# Mutations in a nanobody directed against alkylmercury lyase

The nanobody covered a patch of bacterial alkylmercury lyase formed by a charged helix, the loop following it and a second loop from much later in the chain. This surface mixed acidic and basic side chains with small hydrophobic spots. All structures and outcomes were computed rather than measured, each effect coming from a comparison of predicted interfaces.

Target sequence: MAIDEAVHRLHDRLPLKGRQRQLDKELLQIHKAILRSFVERGYPLRKKEIAGMLSDTDVTKALVRLCEDDLLILDTQSEEPIGAYPMTMENTPHRLIVNGHEIHAMCALDALAVSPMFGIETQIDSHCHISGEPIYLRQKEMEILEAKPSLDVHVGIRWQTPTTCAAHSLCLEMIFLGDRDRMKEWQGSEMESREVFVLHEAVEFAAAFFVPLMEE

Starting nanobody: QVQLQESGGGLVQAGGSLRLSCTYSGQTRLIIPFGWFRQAPGKERETVATIKQITGGTQYADAVKGRFTISRDNAKDTVYLEMNSLKPEDTAVYYCASRRGSGGGGEYDNWGQGTQVTVSS

Residues are numbered sequentially along each chain, not by an antibody scheme. Initially, the binder's second complementarity-determining region (CDR2) gathered around target Glu68, CDR1 reached target Val64 and Glu79, and CDR3 lay across both target loops.

## Step 1: Tyr108Asn

Tyr108, in CDR3, rested against target Ala167 and His168. Its replacement by asparagine was flagged as a gain in predicted affinity and carried forward.

Asn108 held no steady contact, but the binder shifted: framework Phe37 met target Ala166, and framework Glu44 hydrogen-bonded to target Thr163. The benefit probably came from this repositioning.

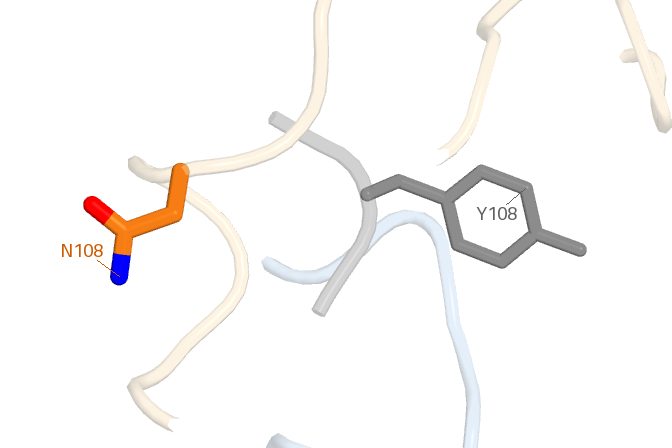
Tyr108Asn with the old binder laid onto the new pose, the old side chain gray and the new one orange; target residues, blue in close-ups, were too distant to draw. Here and below, any dashes link polar atoms that lie close in one sampled model; the discussion ignores those that don't recur across predictions.

## Step 2: Ile31Glu/Arg99Tyr/Gly104Ala

CDR1 Ile31 lay against target Thr76, while in CDR3 Arg99 formed a salt bridge with target Asp70 and Gly104 grazed target Leu170. The prediction classified the mutant as strongly affinity-reducing, and it was discarded.

No reliable pose emerged. Removing a salt bridge while adding negative charge near an acidic surface was a plausible cause, although no mutation was isolated.

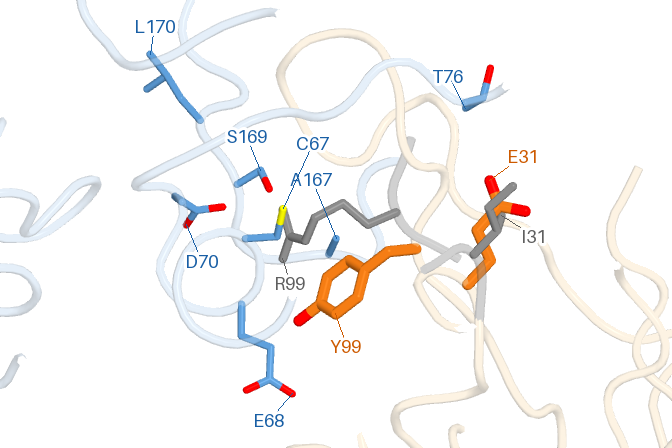
Arg99Tyr and Ile31Glu, with target residues including Glu68, Asp70 and Thr76.

## Step 3: Lys52Ala/Ile54Leu/Gly104Arg

In CDR2, Lys52 paired with target Asp69, and Ile54 fitted among target Lys61, Val64, Arg65 and Glu68; CDR3 Gly104 brushed target Leu170. By the model's reckoning, the variant bound far more weakly than the best design so far, which was retained.

The binder could not be placed with confidence. The lost charge pair, the altered branching against the helix or the bulky new arginine could each have contributed.

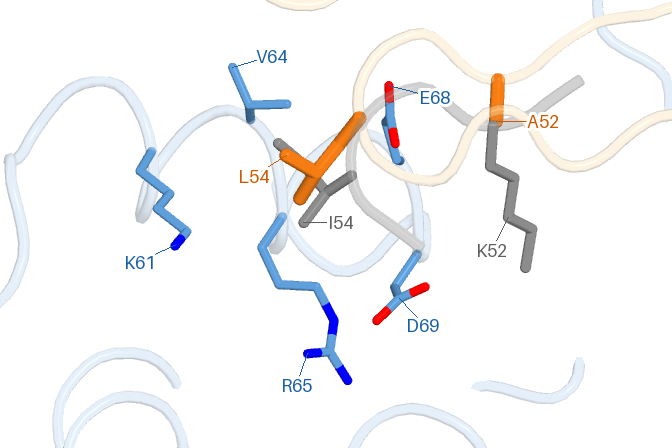
Ile54Leu and Lys52Ala beside target Lys61, Val64, Arg65, Glu68 and Asp69.

## Step 4: Ile32Ala/Ser102Gly/Gly104Met

CDR1 Ile32 had no steady partner; in CDR3, Ser102 lightly touched target Ile73 and Glu90, and Gly104 target Leu170. The combination was annotated as neutral for predicted affinity and was not kept.

Gly102 formed a backbone hydrogen bond with target Leu74, and Met104 reached target Thr92. Binder Glu44 lost its hydrogen bond to target Thr163, perhaps offsetting these gains.

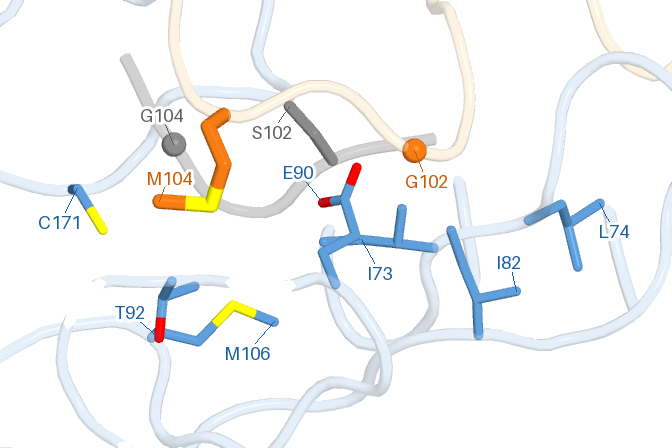
Gly104Met and Ser102Gly, with target residues including Leu74, Glu90 and Thr92.

## Step 5: Ile32Ala/Ser102Gly/Glu107Gly

The same mutations at positions 32 and 102 accompanied replacement of CDR3 Glu107, which skimmed target Thr164. The computed call was better binding, and all three were adopted.

Ala32 had no steady contact, Gly102 grazed target Ile73, Leu74, Ile82 and Glu90, and Gly107 brushed target Leu170. Such faint contacts did not explain the gain. A more flexible, less acidic CDR3 may have suited this surface.

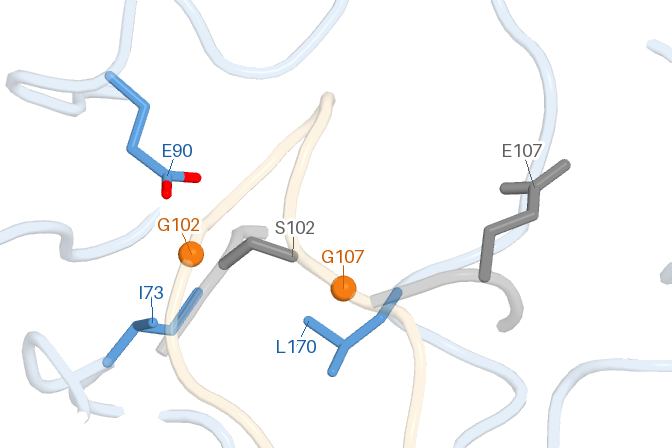
Ser102Gly and Glu107Gly with target Ile73, Glu90 and Leu170.

## Step 6: Thr55Ser

CDR2 Thr55 leaned on target Arg65 and hydrogen-bonded to target Glu68 through both backbone and side chain. Following Thr55Ser, the target was expected to be bound less well than by the best design so far, so threonine stayed.

Ser55 only grazed Glu68, and binder Gly103 lost a backbone hydrogen bond to target Glu90. Serine retains the hydroxyl, so threonine's methyl group may have helped orient it in this pose.

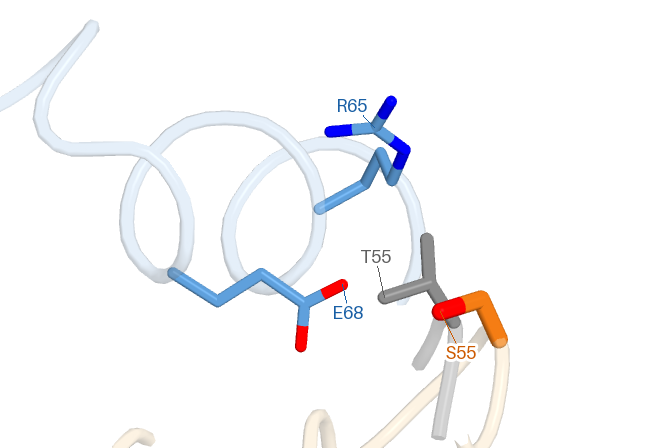
Thr55Ser beside target Arg65 and Glu68.

## Step 7: Lys52Pro/Thr55Tyr/Ala97Ile

Binder Lys52 and Thr55 engaged target Asp69 and Glu68, while CDR3 Ala97 just reached target Ala166. The variant was flagged for a large predicted loss of affinity and rejected.

It had no dependable pose. Proline removes the charge and restricts the backbone, and the two larger side chains may have crowded their surroundings, but these effects could not be separated.

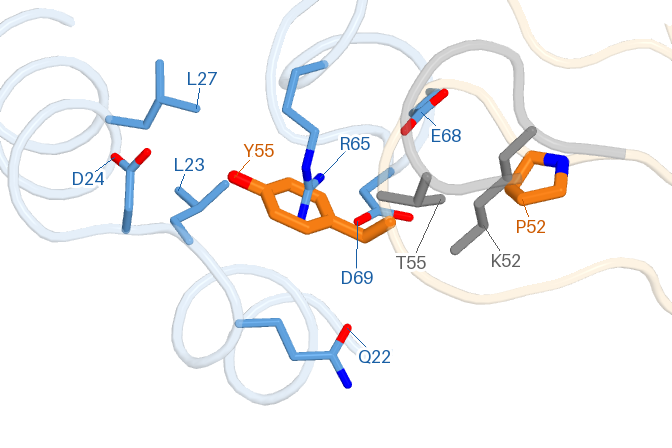
Thr55Tyr and Lys52Pro laid onto the earlier design's pose, with target residues including Arg65, Glu68 and Asp69.

## Step 8: Arg29His/Gln53Arg/Gly104Met

CDR1 Arg29 grazed target Val64, and CDR3 Gly104 target Glu90. CDR2 Gln53 rested on Val64 and made a backbone hydrogen bond to target Glu68. This mutant was classified as sharply reducing modelled affinity and was set aside.

Without a trustworthy pose, the loss could not be traced to any one mutation.

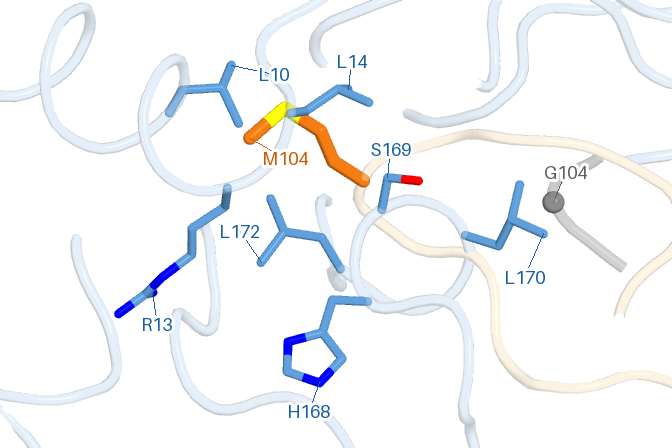
Gly104Met laid onto the earlier design's pose, with target residues including His168, Ser169 and Leu170.

## Step 9: Gln53Arg

Binder Gln53, in contact with target Val64 and Glu68, was next mutated alone. The model judged the variant a much weaker binder than the best design so far, and it was dropped.

No convincing pose was found, so this mutation could have sufficed for the loss in step 8. Arginine's length or charge may have been hard to accommodate in this design.

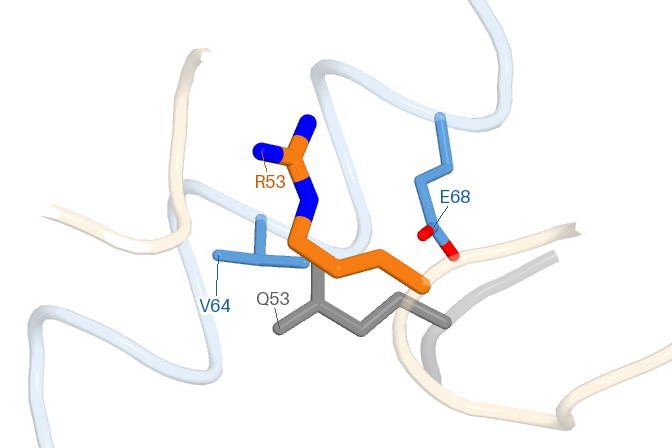
Gln53Arg with target Val64 and Glu68.

## Step 10: Leu30Phe/Gly102Ser/Gly106Asn

CDR1 Leu30 nestled among target Thr60, Val64, Leu74 and Glu79. In CDR3, Gly102 made only glancing contacts and Gly106 no steady ones. The computed annotation was strongly affinity-reducing, and none of the mutations was kept.

The binder's placement became uncertain. Phenylalanine may have overfilled the leucine's niche, or losing two glycines may have constrained CDR3.

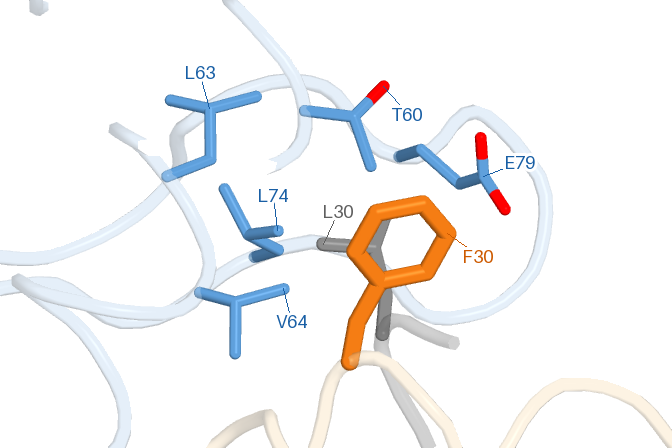
Leu30Phe among target Thr60, Leu63, Val64, Leu74 and Glu79.

## Step 11: Arg29His

Binder Arg29, in slight contact with target Val64, was changed on its own. The predicted call was far worse binding, and arginine remained.

No reliable pose resulted, giving a second possible cause for step 8. The faint original contact did not explain so large an effect.

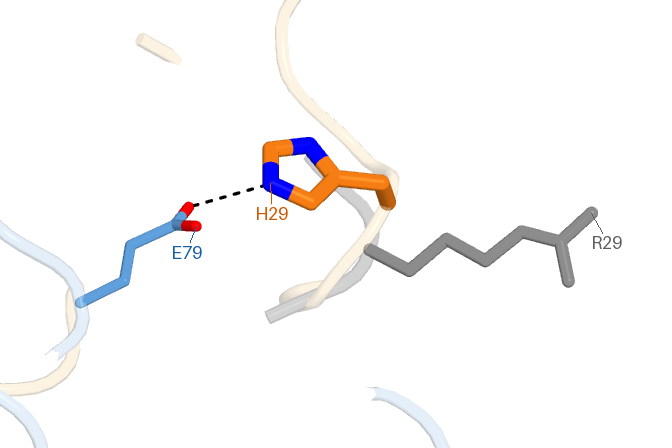
Arg29His with target Glu79.

## Step 12: Pro33Val/Thr55Ser/Gly104Met

CDR1 Pro33 had no steady contact at this stage, CDR2 Thr55 engaged target Arg65 and Glu68, and CDR3 Gly104 skimmed target Glu90. Following these mutations, the target was predicted to be bound far better than by the best design so far. All three were carried forward.

The pose shifted. Val33 lay against target Glu68 and His168, Ser55 kept both hydrogen bonds to Glu68, and Met104 covered target Thr92 and Met106. In CDR1, Ala32 gained target Cys67 and Glu68, and Arg29 gained target Thr60, whereas Thr28 left target Glu79 and Leu30 left target Thr60 and Val64.

Replacing proline may have let CDR1 settle while methionine added nonpolar contact. Since Thr55Ser had been unfavorable alone and Gly104Met had appeared in a neutral variant, the gain was credited only to the combination.

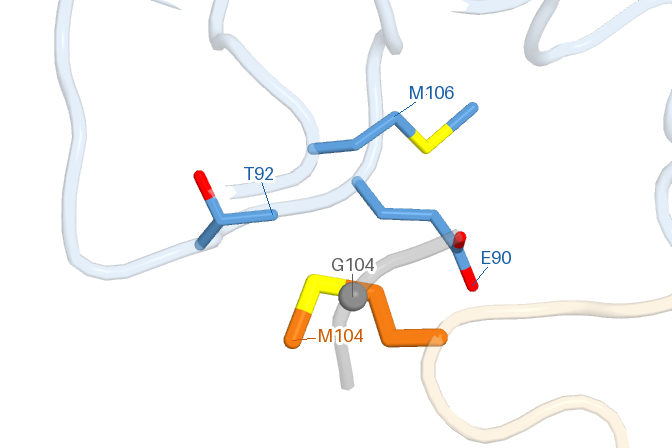
Gly104Met with target Glu90, Thr92 and Met106.

## Step 13: Gln53Arg

Binder Gln53 still touched target Val64 and bonded through its backbone to target Glu68. Its mutation to arginine was flagged as making little difference to predicted affinity and was not adopted.

Arg53 preserved both contacts. The contrast with step 9 suggested that the rearranged interface was more tolerant.

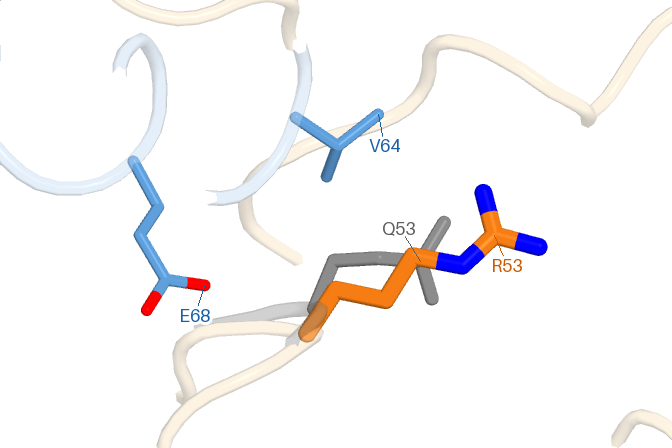
Gln53Arg beside target Val64 and Glu68.

## Step 14: Ala32Val

CDR1 Ala32 sat against target Cys67 and Glu68. The valine mutant was classified as affinity-neutral in the prediction, and alanine stayed.

Val32 additionally reached target Val64, but binder Val33 lost Glu68, apparently trading one contact for another.

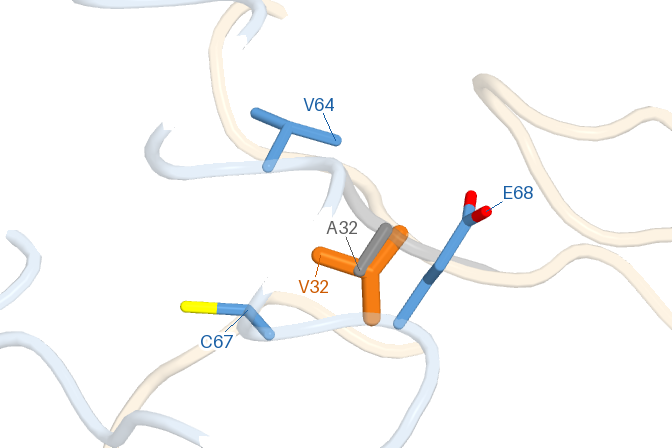
Ala32Val with target Val64, Cys67 and Glu68.

## Step 15: Arg29Ser

CDR1 Arg29 rested on target Thr60. By the model's reckoning, the serine variant bound about as well as the best design so far, which it did not replace.

Ser29 had no steady contact, while binder Arg100 gained a possibly compensating salt bridge with target Glu79. Arginine at position 29 thus seemed dispensable in this design.

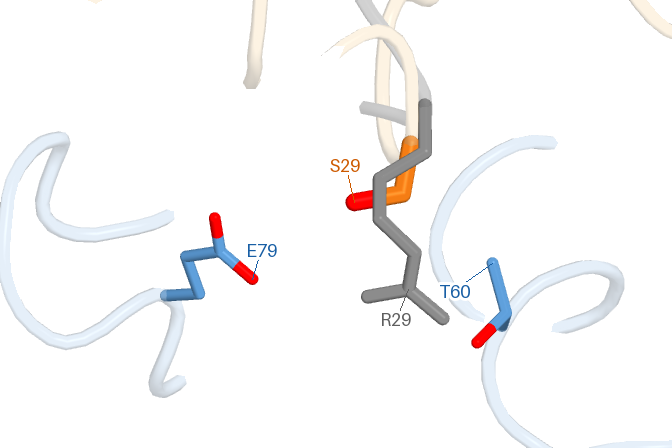
Arg29Ser with target Thr60 and Glu79.

## Step 16: Gly101Ala/Gly103Val/Asn108Phe

These CDR3 residues made light contacts: Gly101 with target Cys67, Gly103 with target Ile73, Tyr85 and Glu90, and Asn108 with target Thr164 and Cys165. The variant was annotated as neutral for computed affinity and not retained.

In a shifted pose, Ala101 met target Val64 and Cys67, but Val103 and Phe108 found no steady partners. Binder Ser55, Arg99 and Arg100 gained contacts as Ala32 and Val33 lost some, changes that presumably balanced.

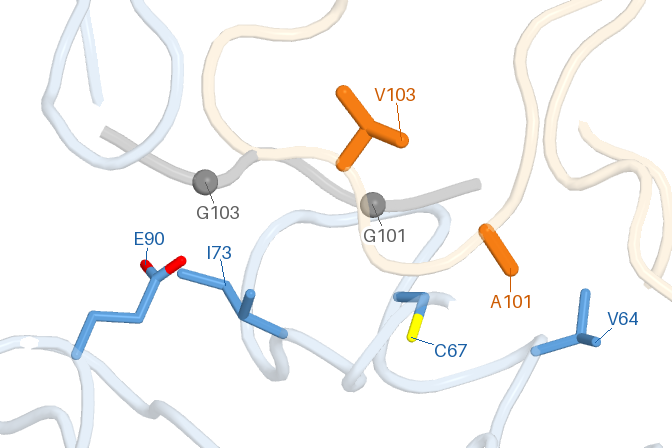
Gly101Ala and Gly103Val with target Val64, Cys67, Ile73 and Glu90.

## Step 17: Leu30Ser

CDR1 Leu30 lay against target Glu79. The call for serine was no appreciable difference in predicted binding, and leucine was kept.

Ser30 merely brushed target Val64 and Glu79. A leucine resting on a charged side chain had probably contributed little.

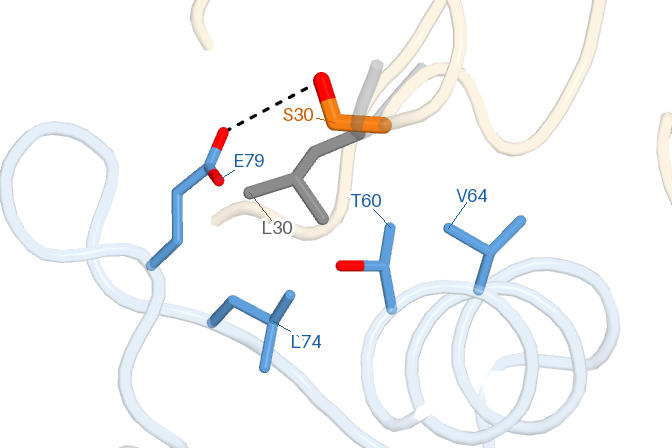
Leu30Ser with target Thr60, Val64, Leu74 and Glu79.

## The resulting design and the target's preferences

The best design overall came from step 12 and carried Ile32Ala/Pro33Val/Thr55Ser/Ser102Gly/Gly104Met/Glu107Gly/Tyr108Asn. It was predicted to bind far better than the starting nanobody, with a confidently modelled interface.

Final nanobody: QVQLQESGGGLVQAGGSLRLSCTYSGQTRLIAVFGWFRQAPGKERETVATIKQISGGTQYADAVKGRFTISRDNAKDTVYLEMNSLKPEDTAVYYCASRRGGGMGGGNDNWGQGTQVTVSS

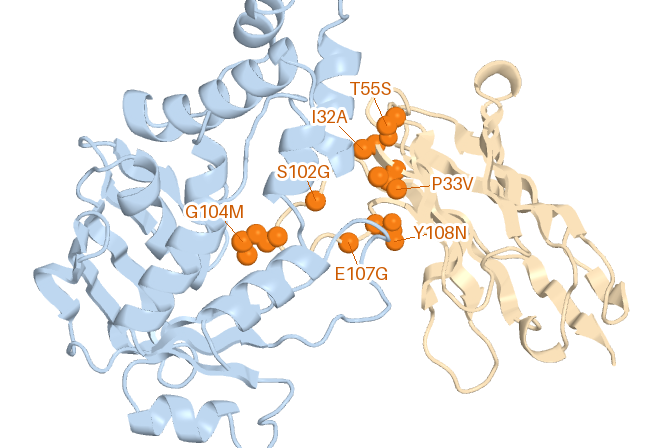
The whole final complex, with the target pale blue, the binder pale orange and side chains differing from the start as orange spheres.

The predictions favored a CDR2 gathered around target Glu68, with backbone hydrogen bonds from binder positions 53 to 55, a small hydroxyl side chain at 55 and isoleucine at 54 against the helix. Positive binder residues at 52 and 99 paired with target Asp69 and Asp70. Around this core, the favored design had small nonpolar residues at 32 and 33, methionine at 104 against target Thr92 and Met106, and a glycine-rich CDR3. Framework Phe37 and Glu44 met target Ala167 and Thr163.

The predictions disfavored tyrosine at binder position 108, histidine at 29, and combinations that replaced Lys52 or Arg99 or put phenylalanine at 30 while removing CDR3 glycines. Serine at 29 or 30 was tolerated in the final design, where extra bulk at 32 or within CDR3 brought no predicted benefit. Arginine at 53 and serine at 55 were acceptable only in the rearranged interface, so both were best judged together with the neighboring loops.